# An antibody Fv against a Streptomyces SMI1/KNR4 family protein

Target, an SMI1/KNR4 family protein from Streptomyces: MSNDVIAAWDRIESRMRLHPPAYPVPPGASDELIAEVEAEFGFLLPADLRTLWRRCGGPVGPLTPEGEVLLGVRQTLDTYHLLKHPGAWETKWIPFTADEPDDPFSGTFIDAVTGLIGSWNRQDFSQLYDVDSTLTGYLTEVADELR

Starting antibody Fv: VH: DVQLQESGPSLVKPSQTLSLTCSVTGDSNPYSFYSWIRKFPGNRLEYMGFVDYDDDTFYNPSLKSRISITRDTSKNQYYLDLNSVTTEDTATYYCANVGLKYWGQGTLVTVSA VL: DIVLTQSPATLSVTPGNSVSLSCRASQSVRINLHWYQQKSHESPRLLIKYAKTLLSGIPSRFSGSGSGTDFTLSINSVETEDFGMYFCQQSKKKNYTFGGGTKLEIK

The predicted pose of the binder on its target:
Amino acid sequence: MSNDVIAAWDRIESRMRLHPPAYPVPPGASDELIAEVEAEFGFLLPADLRTLWRRCGGPVGPLTPEGEVLLGVRQTLDTYHLLKHPGAWETKWIPFTADEPDDPFSGTFIDAVTGLIGSWNRQDFSQLYDVDSTLTGYLTEVADELR
Amino acid sequence: DVQLQESGPSLVKPSQTLSLTCSVTGDSNPYSFYSWIRKFPGNRLEYMGFVDYDDDTFYNPSLKSRISITRDTSKNQYYLDLNSVTTEDTATYYCANVGLKYWGQGTLVTVSA
Amino acid sequence: DIVLTQSPATLSVTPGNSVSLSCRASQSVRINLHWYQQKSHESPRLLIKYAKTLLSGIPSRFSGSGSGTDFTLSINSVETEDFGMYFCQQSKKKNYTFGGGTKLEIK
């Protein structure tokens, strides 16, 4: 289990406690909630994402003033169903941010097979890999932007 | 290939409701969204909103409660109603898919007494 | 609303020369930025989606770059058929917004 996700998150959380966003930092999600949602997916979710949720259950953000909101565990499942339902979504792509957590239109996903980050948009349901390579990479760039 | 065509009146009087129809052919995707966009004199484009495959809508806040977008899936038609028009609503109106890849030809609507 | 500012408003170019068109967003849109061409009496034509993905059938002399707030459409070796209006559009939010456009005209 990589601690790099926690280190990147701690940098972000410290700044958000000084300048609280619209969705302030919540408690971590329970193992029970994570397991329940994982059972509904029908496959193991990325370990780094589960680690993040135990630290911060979401929603939280925008992570930067111009950034996206990190989804909560249940919101990730709801967003997954929204995206998968149109039939254009890869089974193991897990949305983890959105522009709005309760009415998502665009955001990022993590590929549960590769650990790589991509972008999603309801505009055409096409998916593009992003320049962010991993969840840790994504969070590190967010933390750097906050400086 | 997907084809879209707008139809409706070209002249509407102030305070009336502008009503347009978009007819869509060649789209076999049941999850497609369709949108309305208008282009004002002076080349300014404004996104008006969409209706999705569950009949959920989004409307540009600038249009507030004046706008309604609906559909008839049996005819594959999408409808724009814009209430209480003024001369500032004079524009070319387009329908497009939500991806804004497929556009109708546009229809000029003039609002004039 | 996310404001898109295009510059220059008008760009005069001799065919064969290369040009770059700018679109700046008032907040980050990540890659959710798209480029359109509109010639007189035509509907907008999508050229590039998600900042840099060229649509099928669009000549390879067109390219896009950027992410976040600063985006560029480049045309290598402008041809006479390329003159017209160009505008950017963001889809980060479902309230899409468009830039004011750049008119590409013959010098």

Binder residues carry H: for the heavy chain or L: for the light chain, and target residues have no prefix. Numbering is sequential along each chain.

The site included strand residues S106, S119, N121, F125, S126 and L128, and the short loop of R122, Q123 and D124. Other loops supplied H85, F105 and acidic residues such as E66, E68 and D103.

Every structure and effect on binding described here came from computation, not experiment. Each mutant was compared with the parent sequence, meaning the best design up to that point.

## The light chain around N121 and D124

The first mutant carried L:S91D in CDR-L3, where the serine had hydrogen-bonded to N121 and Q123 and rested against Q123. It ranked lower than the parent sequence. The aspartate kept the backbone bond to N121 but lost the other serine contacts, and the binder shifted. Its negative charge lay near D124, so repulsion probably contributed.

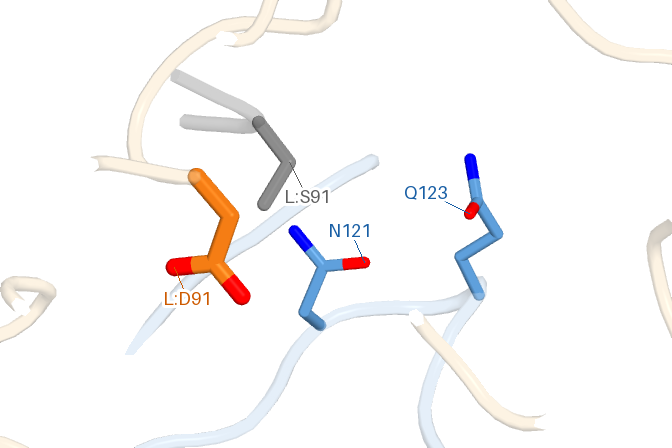
L:S91D beside N121 and Q123, with the old side chain gray, the new one orange and target residues blue. Each close-up shows one of several predicted models, with close polar atoms joined by dashes; the text goes by what most predictions agree on, which may be fewer bonds.

L:Y50R replaced a CDR-L2 tyrosine that lay against N121, D124 and L128 and hydrogen-bonded to D124. The substitution was predicted to be severely damaging. No reliable binding arrangement emerged. Arginine can pair with aspartate, but its flexible chain was presumably a poor replacement for a broad, flat ring.

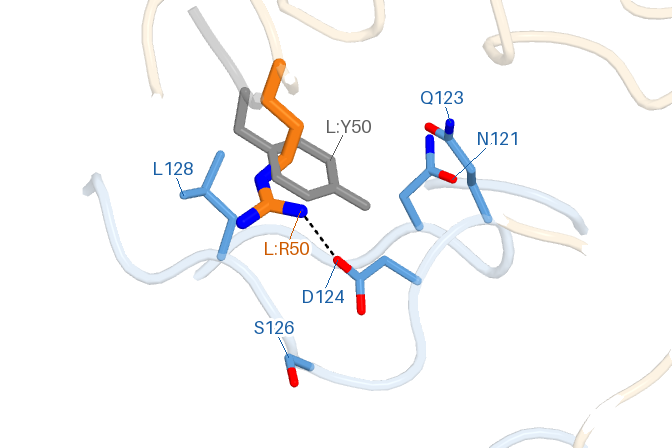
L:Y50R with N121, D124, S126 and L128.

H:Y31L and L:K92E came together. The CDR-H1 tyrosine had leaned on H85, while the CDR-L3 lysine had hydrogen-bonded to the backbone of E66 and, through its own backbone, to S106. This mutant came out far behind in the prediction, and its placement on the target was uncertain. A glutamate near the acidic E66 loop may have been repelled, although loss of the tyrosine could also have mattered.

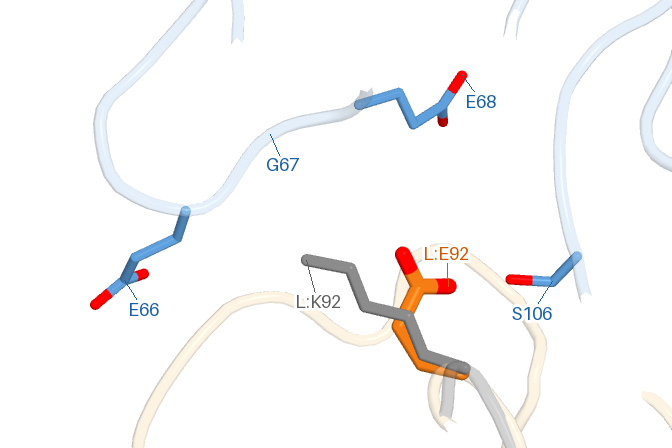
L:K92E with E66, E68 and S106.

The next mutant paired H:F33L with L:S91Q. The CDR-H1 phenylalanine had contacted R122 and F125, and the serine had bonded to N121 and Q123. The pair was computed to be highly unfavorable, with no dependable model of the complex. Glutamine may have been too long for the serine's space, but its effect could not be separated from that of removing the ring.

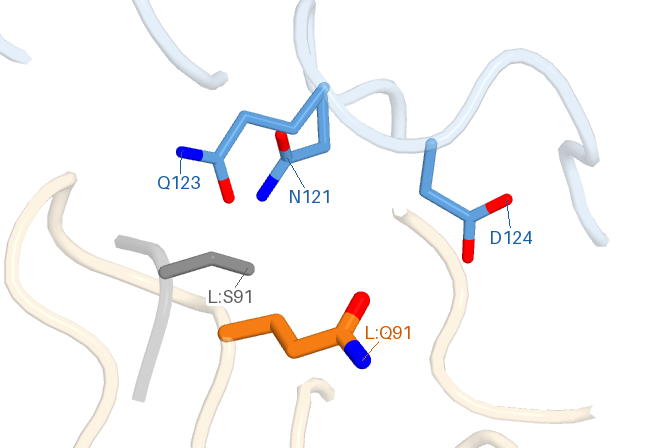
L:S91Q with N121, Q123 and D124.

In CDR-L1, L:N32V replaced an asparagine that hydrogen-bonded to N121. It ranked far lower, and the binder could not be placed with confidence. A branched, nonpolar side chain probably fitted poorly against the amide of N121.

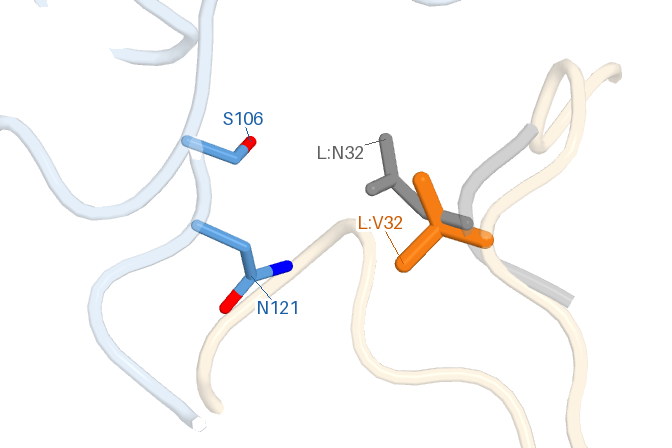
L:N32V with S106 and N121.

## Both chains around R122 to L128

H:D52H, L:H34Y and L:K49Y were made together. H:D52 in CDR-H2 had formed a salt bridge with R122, as had framework residue L:K49 with D124, while L:H34 had touched and hydrogen-bonded to Q123. The combination was predicted to be strongly deleterious.

Each new residue still found a partner: H:H52 hydrogen-bonded to R122, L:Y34 bonded to D124, and L:Y49 lay against F125 and S126. However, the binder shifted, and N121 lost its contacts with L:N32 and L:Y50. The new interactions apparently did not repay the combined loss of charge pairing and fit.

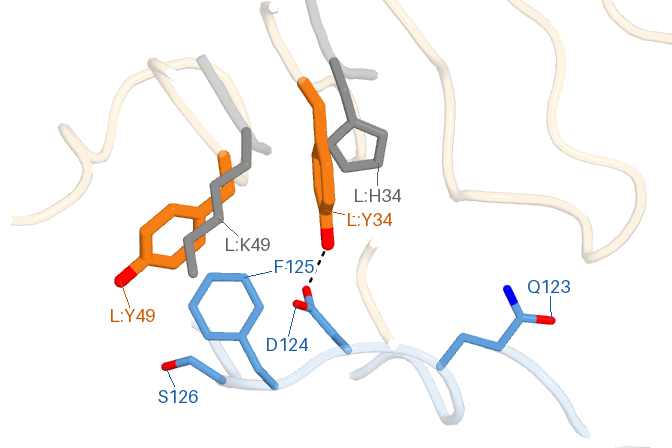
L:K49Y and L:H34Y with Q123, D124, F125 and S126.

H:V98G removed a CDR-H3 side chain that rested on Q123, and L:R30N replaced a CDR-L1 arginine salt-bridged to D130. Together they were predicted to be neutral, and the parent sequence was retained. The glycine only grazed Q123, the asparagine touched and hydrogen-bonded to Y129, and the bridge from L:K49 to D124 disappeared. Either the lost contacts mattered little or the new ones offset them.

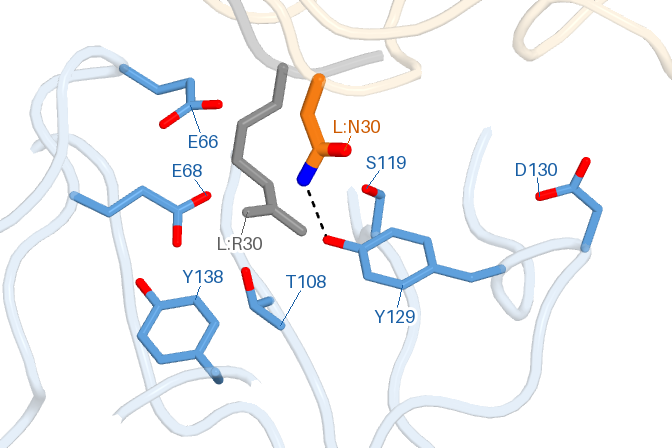
L:R30N with E68, S119, Y129 and D130.

Another mutant combined H:V98A, L:I31L and L:Y50F. The valine had contacted Q123, the isoleucine S119 and L128, and the tyrosine N121, D124 and L128. It came out behind in the prediction. Alanine still reached Q123, but leucine made no consistent contact, and phenylalanine lay against D124 and S126 without a hydrogen bond. The missing hydroxyl and the lost strand packing were both plausible causes.

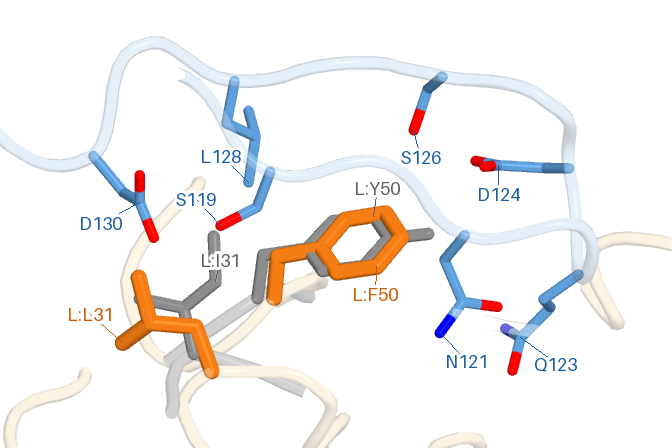
L:Y50F and L:I31L with S119, D124, S126 and L128.

H:G99V, L:Y50N and L:T53Y followed. The CDR-H3 glycine had bonded to Q123 through its backbone, the tyrosine had covered N121, D124 and L128, and the threonine had only brushed L128. This set was computed to be very unfavorable. With no trustworthy arrangement to inspect, crowding at H:99 and loss of the L:50 ring remained conjectures.

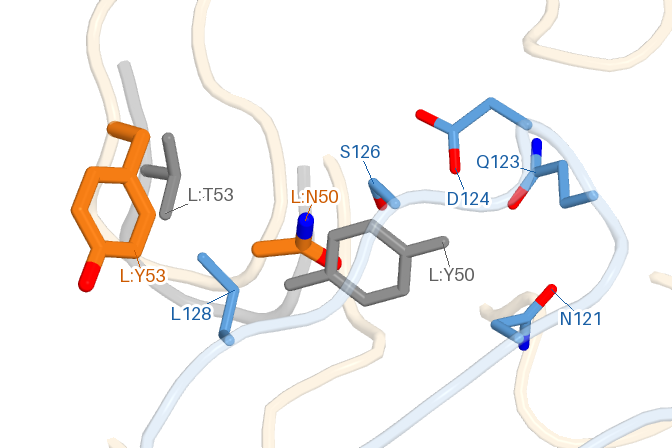
L:Y50N and L:T53Y with N121, D124, S126 and L128.

L:N32Y replaced the asparagine bonded to N121, while L:K93Q changed a CDR-L3 lysine at the fringe of D99, E100 and F105. The mutant ranked lower. Yet the tyrosine lay against S106, S119 and N121 and hydrogen-bonded to the backbones of G107 and W120. L:I31 lost contact with S119, but the contacts gave no clear explanation: a well-connected new residue did not guarantee a better design.

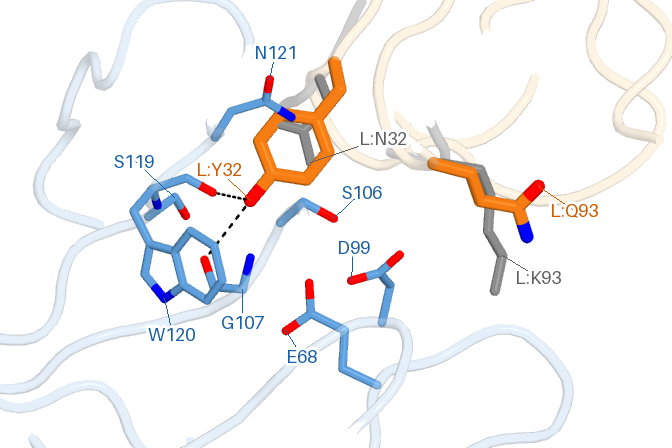
L:N32Y and L:K93Q with D99, S106, G107, W120 and N121.

## The heavy chain loops and Q123

H:Y31M, H:G99Y and H:L100T changed, respectively, the tyrosine on H85, the glycine bonded to Q123 and a leucine that scarcely reached Q123. They were predicted to be deleterious as a group. Methionine kept the H85 contact, threonine had no stable partner, and the new tyrosine rested on D124. Q123 lost its hydrogen bonds to H:99 and L:S91, suggesting that bulk in place of glycine disturbed the fit around it.

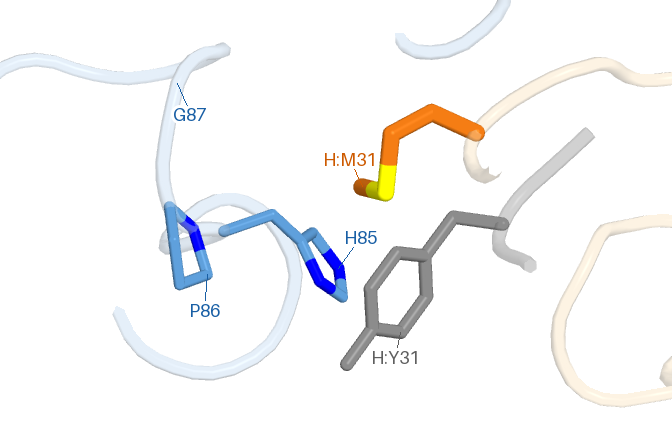
H:Y31M with H85, P86 and G87.

H:V98H alone replaced the valine against Q123. It was computed to be unfavorable. Histidine still touched Q123, and L:Q89 gained a hydrogen bond to that residue, so the contacts did not explain the result. Burying a larger, polar ring may have carried a cost.

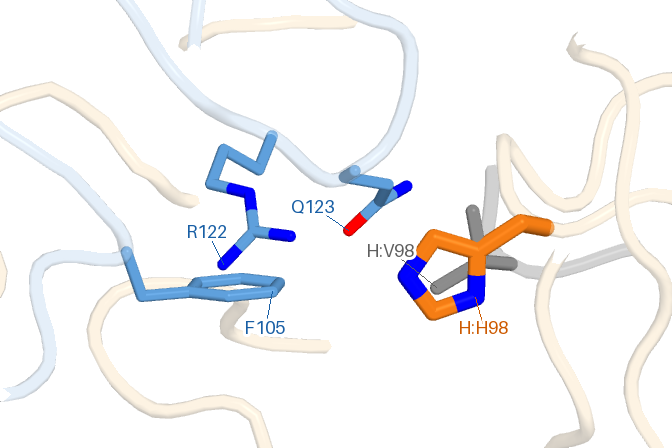
H:V98H with F105, R122 and Q123.

H:Y34S changed a CDR-H1 tyrosine that had no consistent target contact. This mutant ranked higher and became the parent sequence.

The serine made no steady contact either, but H:F33 now lay against Q123, and H:S35 and H:Y47 hydrogen-bonded to it. Removing the bulky ring probably let neighboring residues settle differently around the target loop. The gain came despite lost contacts between L:I31 and L128, L:N32 and N121, and L:K49 and D124.

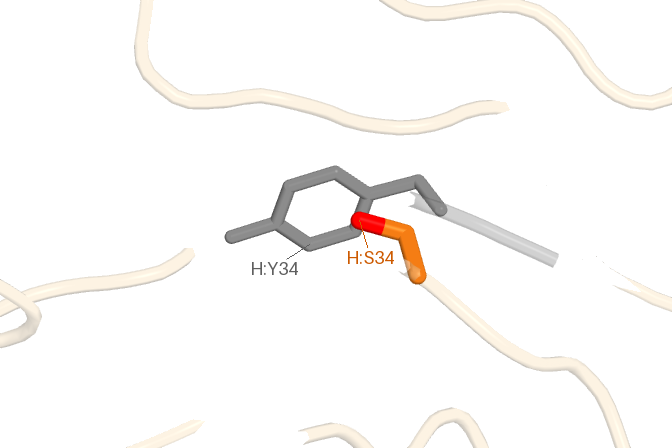
H:Y34S, with no target residue close enough to be drawn.

## The light chain near F105 and the E66 loop

H:D54E, L:K93R and L:Y96L were added to this parent sequence. The CDR-H2 aspartate had no stable contact, and the lysine only skimmed D99 and F105. The CDR-L3 tyrosine lay against F105 and Q123 and hydrogen-bonded to N121 and Q123. The mutant came out ahead in the prediction, and all three substitutions were carried forward.

Glutamate and arginine stayed as peripheral as their predecessors, while leucine kept only F105. The heavy chain's recently gained Q123 contacts disappeared, but H:F33 regained F125, L:I31 regained L128, and the backbone of L:S28 bonded to E66. A smaller residue at L:96 may have eased the wider fit, though no mutant isolated it.

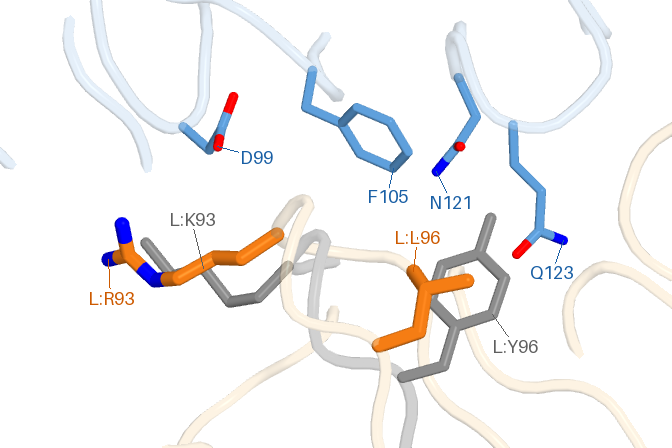
L:Y96L and L:K93R with D99, F105, N121 and Q123.

Next came L:S28H, L:Y50L and L:L96F. The serine's backbone had bonded to E66, and the leucine had touched F105. The tyrosine had spanned N121, D124, S126 and L128, hydrogen-bonding to D124 and S126. The combination was predicted to be highly damaging.

Histidine hardly reached E66, and L:L50 lay against Q127 and L128 without the tyrosine's hydrogen bonds. L:F96 contacted F105 and Q123, while H:F33 lost F125. Removal of L:Y50 was a likely contributor, consistent with the earlier substitutions there.

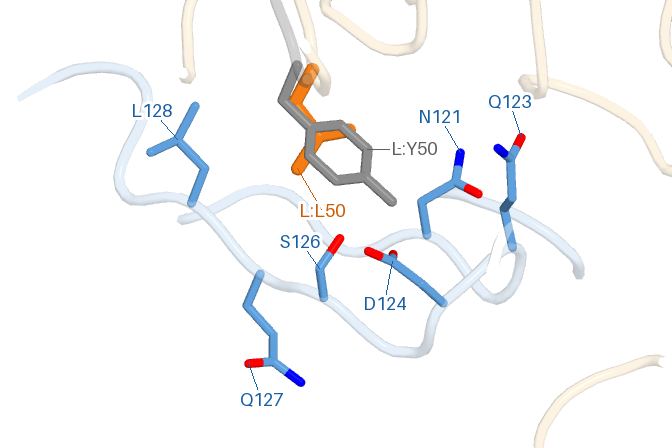
L:Y50L with N121, D124, S126, Q127 and L128.

H:N29S was paired with L:R30G. The CDR-H1 asparagine had no steady partner on the target, while the arginine, in this parent sequence, formed a salt bridge with E68 and a hydrogen bond with S119. The pair was predicted to be beneficial and was kept.

H:S29 also lacked a steady contact, and the glycine only brushed E66. Nearby, L:S28 settled against P65 and exchanged its backbone bond to E66 for a side-chain one. L:K92 gained packing against E66 as L:Q27 lost it, and L:I31 left S119. Glycine may have let CDR-L1 fit the target loop better, although H:N29S could have helped indirectly.

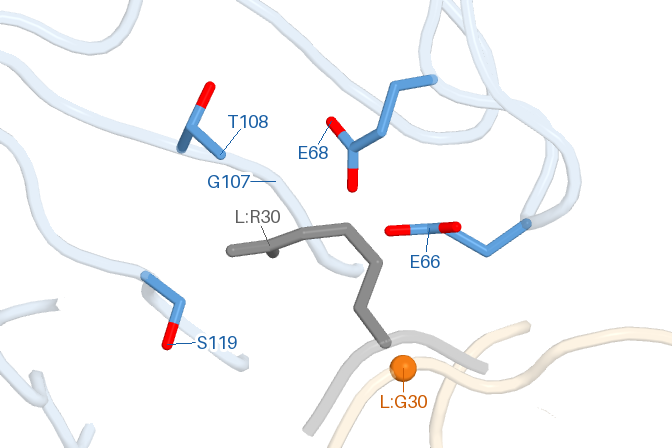
L:R30G with E66, E68 and S119.

## The whole interface

The best design carried H:N29S, H:Y34S, H:D54E, L:R30G, L:K93R and L:Y96L. It ranked far higher than the starting Fv, and its interface was predicted with confidence.

Final sequence: VH: DVQLQESGPSLVKPSQTLSLTCSVTGDSSPYSFSSWIRKFPGNRLEYMGFVDYEDDTFYNPSLKSRISITRDTSKNQYYLDLNSVTTEDTATYYCANVGLKYWGQGTLVTVSA VL: DIVLTQSPATLSVTPGNSVSLSCRASQSVGINLHWYQQKSHESPRLLIKYAKTLLSGIPSRFSGSGSGTDFTLSINSVETEDFGMYFCQQSKRKNLTFGGGTKLEIK

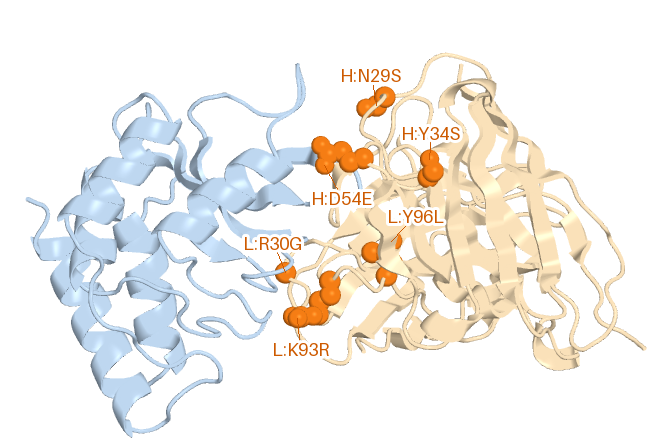
The final complex, with the target pale blue, the binder pale orange and side chains that differ from the start as orange spheres.

At the center of the site, the predictions favored compact polar residues, L:N32 and L:S91, hydrogen-bonded to N121. They also favored tyrosine at L:50, whose ring covered N121, D124 and L128 while it hydrogen-bonded to D124 and S126. Every mutant that altered one of these positions ranked lower. Q123 was held in the best design by L:Q89, L:S91 and the backbone of H:G99.

Around this center, the favored design placed aromatic residues H:Y31 and H:Y53 against H85, and H:F33 against F105, R122 and F125. Lysines met the acidic residues: L:K49 paired with D124, L:K92 with E68 and L:K94 with D103. None of these positions was varied alone, so their individual importance remained uncertain.

The predictions disfavored an acid at L:91, valine or tyrosine at L:32, histidine at H:98, and combinations that included an acid at L:92 or bulk at H:99. They favored keeping the central polar residues and L:Y50 while using smaller side chains nearby: serine at H:34 and, with less certain individual credit, leucine at L:96 and glycine at L:30.